# Mutating a nanobody against an ABM domain-containing protein

The target was an ABM domain-containing protein from Actinomycetes, and the sequence used may represent just one domain of it.

Target sequence: MSEVIVVATISPKPGEEQAVRDAVLKAIPQVHDEPGCGKYALHEATGDSTDLVMIERWESTEALATHGSAPALTELGKAIGGLLAGPLDVRTFTAVPAGQDDKGAI

Starting nanobody: ELQLVESGGGLVQAGGSLTVSCAASGFTLRGYVTHWSRQAPGKERELVATIFSPRRLYYADTVKGRFTISRDNAKNTLYLQMNSLKPEDTAMYYCARNIYADDAFAYWGQGTQVTVSG

Co-folded model of the target and the binder:
């Protein structure tokens, strides 16, 4: 089973950007402890957008599927569910590794 | 407007089969992760099955071997074929877009009731 890469976009309501960012940051250590979590890293847009992007690597489809209902996400949902402009936008991928190990795959 | 509409629920005898459907509008199911979850009275919502692609599927242990998730791209419809039904499968069945169980993190349908008697 190949690893799964995820790009998840989190869109705060206007005025809720800091609260969402802080809550997501607080959840990260718990997610890192979940079975099969290889990467879970938060990013901010470089332009005018206030969207946050989580870039993730999961060992398997099963690990990713169960992450969606894990305690960290349940708690995060309680904290920020009312602060979002809409549901998360989620895209999933498999890597096409190339070149140097530390450069050609995340 | 993005919508997910479940249908096909009903009353079925234990050991029987039933297929529930989820018609999507406002987006194309192809290319999105979608799942079925269920909620029995007094219990928390439980992930049942996830489809990442026709060849990348996940099933909860409680339904593995009995349930099949599938997608008909031409009809823009997600299916859950349920075989060998048991009384403990009685629940409201929901389809959702993306991987999350949380109401706010995913797009959800209204649900369709499946009741297994006997």
């Amino acid at each position: 089973m190949s690893e799964v890469i995820v790009v998840a976009t989190i869109s705060p309501k206007p005025g809720e950007e800091q609260a969402v960012r802080d809550a997501v940051l607080k959840a990260i250590p718990q997610v890192h402890d979940e079975p099969g979590c290889g990467k879970y890293a938060l990013h901010e847009a470089t332009g005018d957008s206030t969207d946050l992007v989580m870039i993730e690597r999961w060992e398997s489809t099963e690990a990713l599927a169960t992450h969606g209902s894990a305690p960290a996400l349940t708690e995060l949902g309680k904290a920020i569910g009312g602060l979002l402009a809409g549901p998360l936008d989620v895209r999933t991928f498999t890597a096409v590794p190339a070149g140097q190990d530390d450069k050609g795959a995340i | 407007e993005l919508q997910l509409v479940e249908s096909g629920g009903g009353l079925v005898q234990a050991g029987g089969s039933l297929t529930v459907s989820c018609a999507a509008s406002g987006f194309t199911l192809r290319g999105y992760v979608t799942h079925w979850s269920r909620q029995a009275p007094g219990k928390e919502r439980e992930l049942v099955a996830t489809i990442f692609s026709p060849r990348r599927l996940y099933y909860a242990d409680t339904v593995k071997g009995r349930f099949t998730i599938s997608r008909d791209n031409a009809k823009n419809t997600l299916y859950l074929q349920m075989n060998s039904l048991k009384p403990e499968d009685t629940a409201m069945y929901y389809c959702a877009r993306n991987i999350y169980a949380d109401d706010a993190f995913a797009y959800w349908g209204q649900g369709t009731q499946v009741t297994v008697s006997g």

The site spanned a largely helical stretch of the target from Thr61 to Gly81, a strand from Asp89 to Thr92, and nearby residues including Ser2, Leu84, Pro87 and Leu88. Numbering runs sequentially along each chain and follows no antibody scheme. Every structure and binding outcome described here was computed, not measured.

## Step 1: R56K and N98L

The R56K/N98L variant had far lower predicted affinity than the starting design. In CDR2, Arg56 had hydrogen-bonded to target Ser2, while Asn98 in CDR3 had bonded to the backbone of target Leu88 and touched Val90. Leucine's side chain cannot form that bond, a possible cause, but the variant could not be placed reliably on the target. Both mutations were dropped.

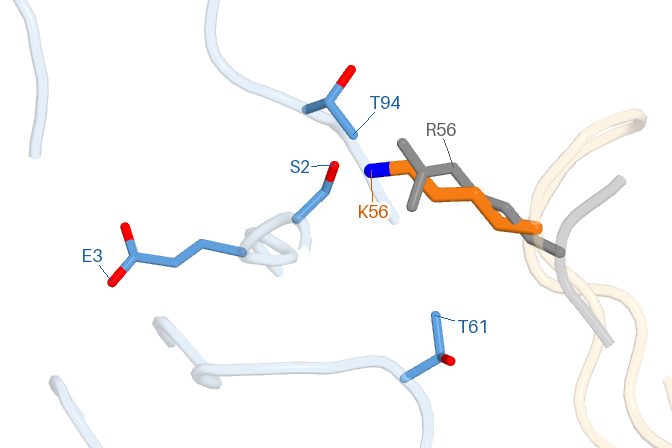
R56K near target Ser2 and Thr61, with the old side chain gray, the new one orange and target residues blue. Only one of the repeated predictions is pictured each time, with dashes for its possible hydrogen bonds; the discussion ignores those that don't recur across predictions.

## Step 2: Y58F and Y107F

With Y58F and Y107F, the binder was expected to bind less tightly than the starting design. Each mutation removed a hydroxyl. Phe58 in CDR2 kept target Glu62 and Ala65 but lost Thr66, while Phe107 in CDR3 still rested on target Pro87. Binder Tyr32 also parted from target Arg91, so the cost may have been partly indirect. Neither mutation was kept.

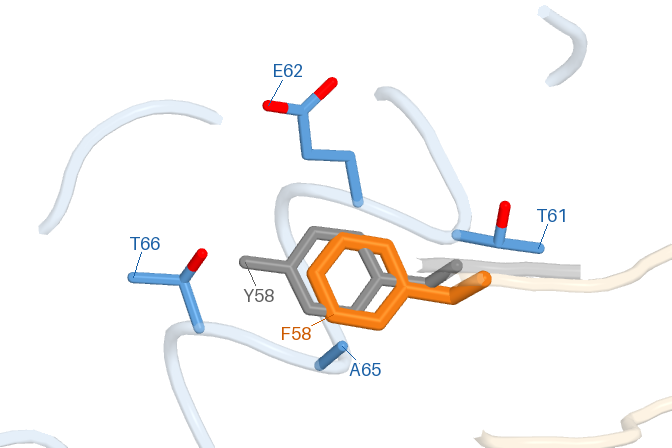
Y58F beside target Glu62, Ala65 and Thr66.

## Step 3: F105Y and A106G

Following F105Y and A106G in CDR3, the complex showed severely impaired predicted binding, and the pair was discarded. Binder Phe105 had nestled among target Leu73, Leu76, Gly77, Ile80, Leu84 and Leu88, whereas Ala106 only grazed target Pro87. No dependable binding arrangement emerged. A hydroxyl may be costly in so greasy a pocket, and glycine may have loosened the loop.

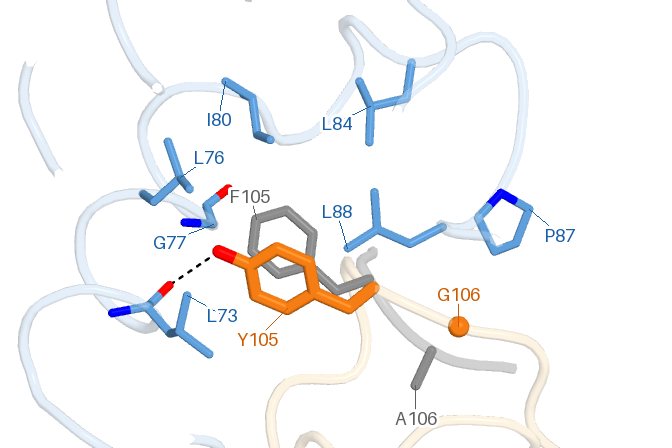
F105Y and A106G with target Leu73, Ile80, Pro87 and Leu88.

## Step 4: R56L

With R56L introduced, predicted affinity rose above that of the starting design. Binder residue 56 traded its hydrogen bond to target Ser2 for packing against Thr61, and the backbone of binder Leu57 gained a hydrogen bond to that same threonine. This closer fit apparently outweighed the contact lost between binder Phe52 and target Ala65. The variant became the best design so far.

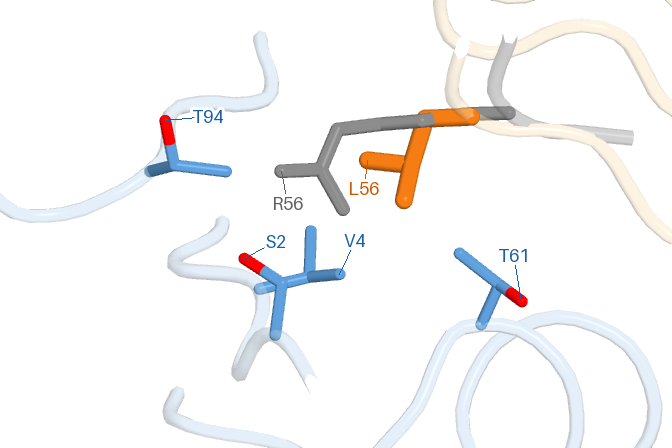
R56L near target Ser2, Val4 and Thr61.

## Step 5: F105N and Y107H

Added to R56L, F105N and Y107H greatly weakened modelled binding and were rejected. Binder Phe105 had filled the target's hydrophobic pocket, and Tyr107 had leaned on target Pro87. The new contacts were too uncertain to read, but a small, polar asparagine would plausibly suit the leucine-lined pocket poorly.

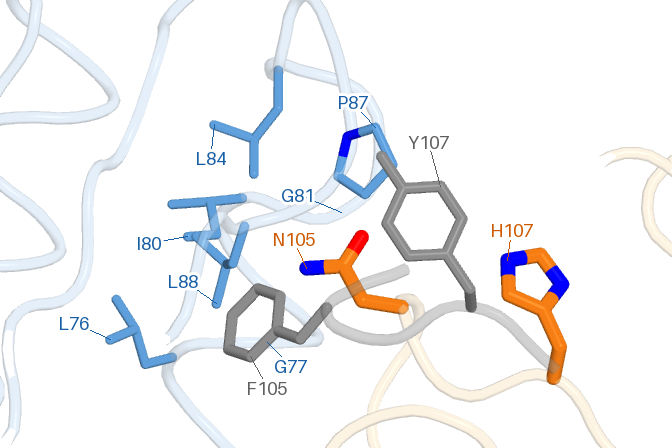
F105N and Y107H with target Ile80, Leu84, Pro87 and Leu88.

## Step 6: Y32E and Y100L

Relative to the best design so far, Y32E and Y100L made the predicted interaction far weaker. In CDR1, Glu32 replaced tyrosine's hydrogen bond and packing at target Arg91 with a salt bridge, but lay near the target's negative Asp89. In CDR3, Leu100 retained target Leu88 while losing Leu73 and Val90. Repulsion, lost packing or both could have been responsible, and neither mutation stayed.

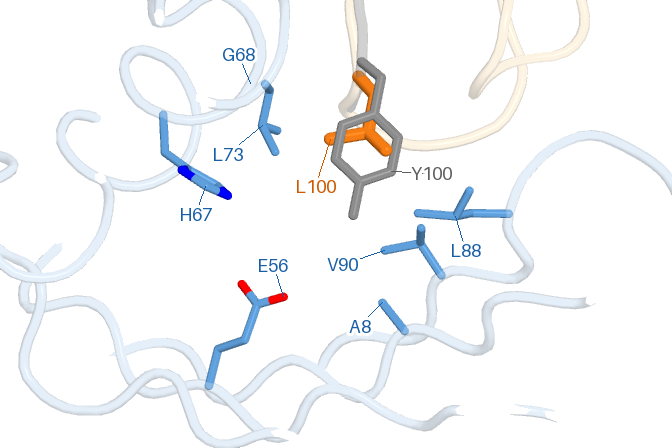
Y100L among target Leu73, Leu88 and Val90.

## Step 7: R30S and A106S

The R30S/A106S variant had a predicted affinity similar to that of the best design so far and was not adopted. CDR1 residue 30 made no lasting target contact in either form, and binder Ser106 brushed target Pro87 as alanine had. Binder Tyr32 lost its hydrogen bond to target Arg91, suggesting that this bond was dispensable.

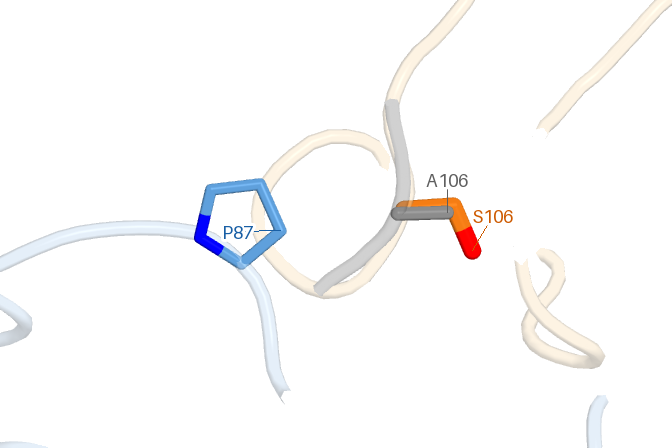
A106S beside target Pro87.

## Step 8: D102L and F105Y

With D102L and F105Y, the binder was expected to bind far less tightly, so both were set aside. In CDR3, Asp102 had skimmed target Gly77 and Lys78, and Leu102 now pressed against target Leu73 and Gly77. However, binder Tyr105 lost the pocket packing and the backbone hydrogen bond with target Leu88, and binder Ala104 left target Gly81. As in step 3, the hydroxyl was a suspect, though it was not tested alone.

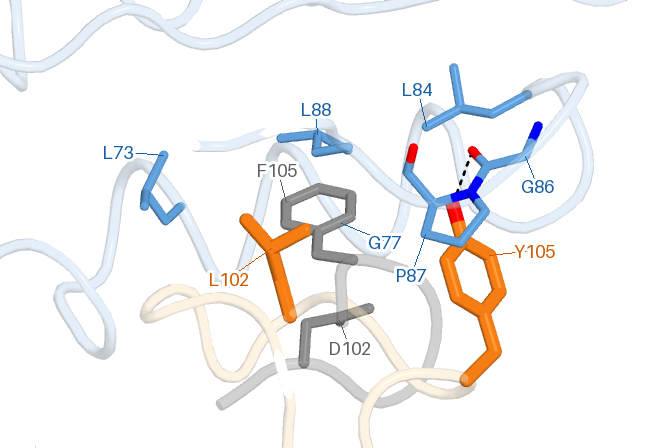
F105Y and D102L near target Leu73, Gly77 and Leu88, with the old binder laid onto the new pose.

## Step 9: I99S

Following I99S, the complex showed impaired computed binding. Ile99 in CDR3 had packed against target Leu64, whereas serine scarcely reached Leu64 and Gly68. The shorter, polar side chain probably gave up useful hydrophobic contact, and isoleucine was retained.

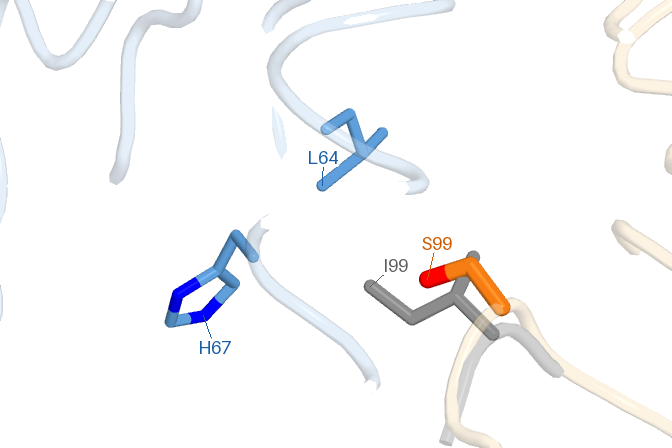
I99S near target Leu64 and His67.

## Step 10: Y32W and R97N

With Y32W and R97N introduced, predicted affinity fell, and the pair was dropped. Binder Trp32 lay against target Arg91 without tyrosine's hydrogen bond, while Asn97 in CDR3 lost arginine's faint contact with target Asp89. The bond from binder Leu57 to target Thr61 also disappeared. Removing a positive charge near Asp89 may have contributed.

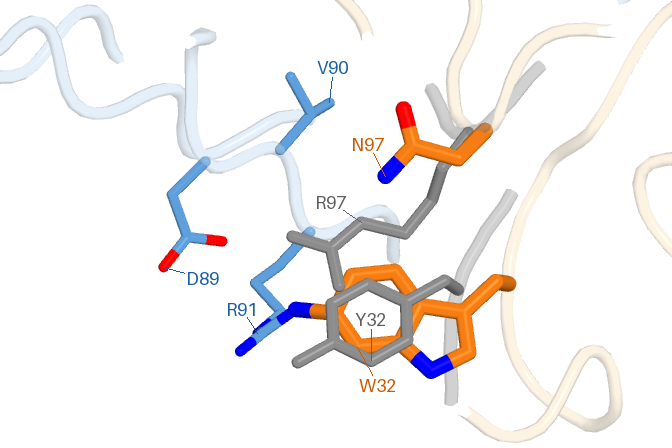
Y32W and R97N with target Asp89, Val90 and Arg91.

## Step 11: L57I and D102K

L57I and D102K weakened predicted binding and were not carried forward. Ile57 in CDR2 lost the backbone hydrogen bond to target Thr61, and binder Lys102 found no stable partner, perhaps repelled by target Lys78. Binder Ala101 also lost its backbone bond with target Gly68 and its contact with Ser69. New packing of binder Tyr100 against target Gly68 evidently did not compensate.

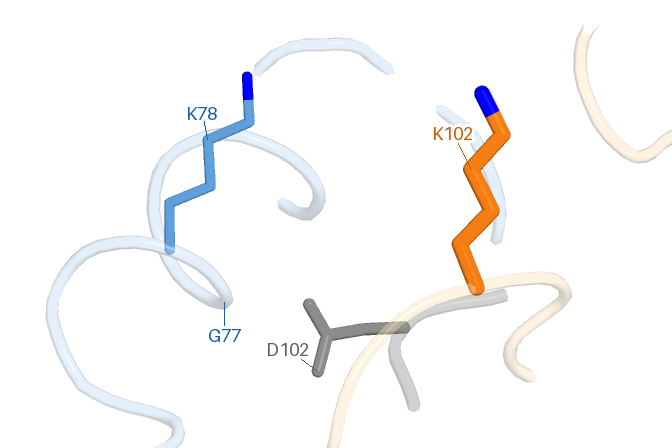
D102K near target Gly77 and Lys78.

## Step 12: Y32L and F52N

Relative to the best design so far, Y32L and F52N made the modelled interaction much weaker. Binder Leu32 still touched target Arg91, without a hydrogen bond. In CDR2, Phe52 had covered target Thr61 and Leu64, but Asn52 met target Thr92 instead. Uncovering that helical patch was a plausible cause, and both mutations were discarded.

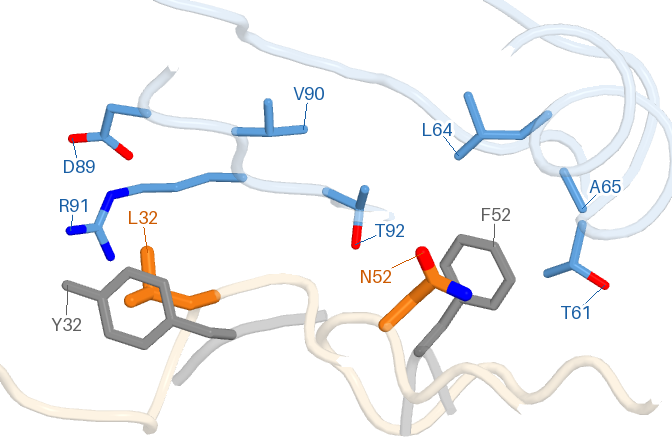
F52N and Y32L with target Thr61, Leu64, Arg91 and Thr92.

## Step 13: D102V

Variant D102V had about the same predicted affinity as the best design so far. Valine packed against target Leu73, replacing aspartate's glancing contacts with target Gly77 and Lys78. An added hydrophobic contact thus brought no evident gain here, and binder Asp102 stayed.

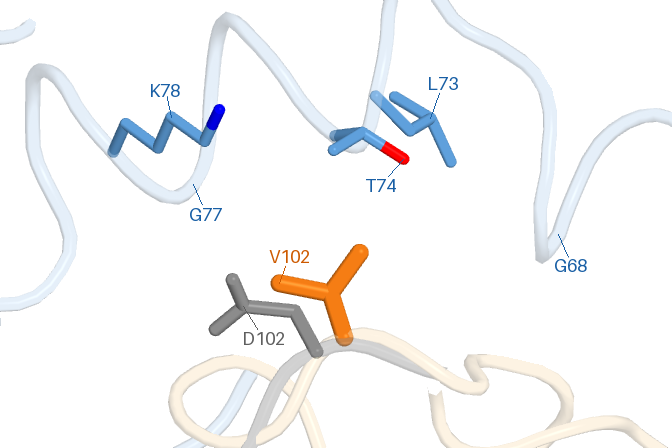
D102V near target Leu73, Gly77 and Lys78.

## Step 14: F52E

With F52E, the binder was expected to bind far less tightly. Glutamate hydrogen-bonded to target Thr92 but abandoned Thr61 and Leu64. This single mutation supported the reading of step 12: a polar contact seemed a poor substitute for a ring covering the helix. Binder Phe52 was retained.

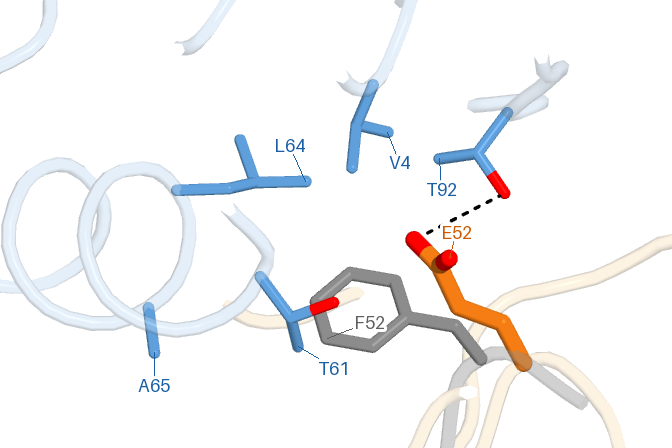
F52E among target Thr61, Leu64 and Thr92.

## Step 15: Y58L

Following Y58L, the complex showed poorer predicted binding, so tyrosine stayed. Leucine kept target Glu62 but lost Ala65, as did the binder's framework residue Leu47. The hydrogen bonds from binder Leu57 and Asn98 to target Thr61 and Leu88, respectively, vanished too. Tyrosine may therefore have helped to seat the wider interface.

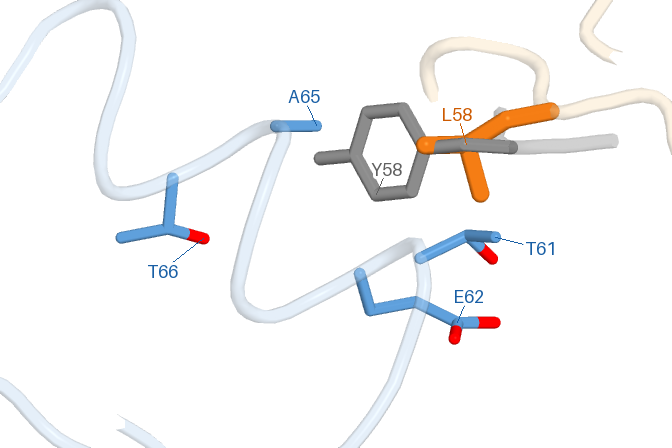
Y58L beside target Thr61, Glu62 and Ala65.

## Step 16: Y32R and F105L

With Y32R and F105L introduced, predicted affinity rose, and both were kept. Binder Arg32 formed a salt bridge with target Asp89 and still lay against Arg91, despite their like charges and the loss of tyrosine's hydrogen bond. Binder Leu105 touched less of the pocket than phenylalanine had, but retained target Gly77, Ile80 and the backbone bond with Leu88. Binder Val33 gained contact with target Val90. The salt bridge may have helped while leucine kept the pocket nonpolar, but neither mutation was tested alone.

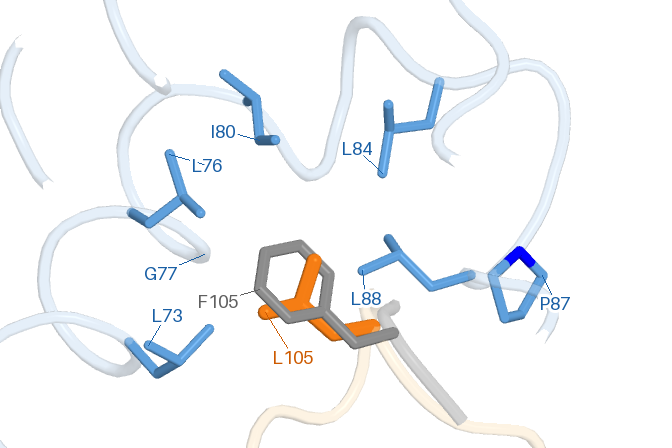
F105L among target Gly77, Ile80, Leu84 and Leu88.

## What the target wants from a binder

The best design overall carried Y32R, R56L and F105L and was predicted to bind far better than the starting nanobody, with a confidently modelled interface.

Final sequence: ELQLVESGGGLVQAGGSLTVSCAASGFTLRGRVTHWSRQAPGKERELVATIFSPRLLYYADTVKGRFTISRDNAKNTLYLQMNSLKPEDTAMYYCARNIYADDALAYWGQGTQVTVSG

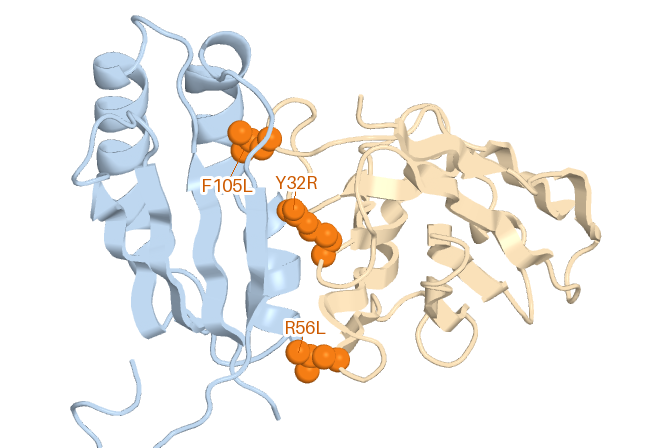
The final complex, with the target pale blue, the binder pale orange and the side chains changed by Y32R, R56L and F105L as orange spheres.

Against target Thr61 to Ala65, the predictions favored hydrophobic and aromatic binder residues: Phe52, Leu56, Tyr58 and Ile99, each supported by a single mutation. Paired mutations gave less direct support for a nonpolar residue at binder position 105 near target Ile80, for binder Asn98 and Tyr100 against target Leu88 and Val90, and for binder Arg32 facing target Asp89. The favored design also held backbone hydrogen bonds from binder residues 57, 101 and 105 to target Thr61, Gly68 and Leu88.

The predictions argued against polar replacements at binder positions 52 and 99, leucine at 58 and, less certainly, tyrosine or asparagine at 105. Serines at 30 and 106, or valine at 102, were tolerated but offered no predicted gain.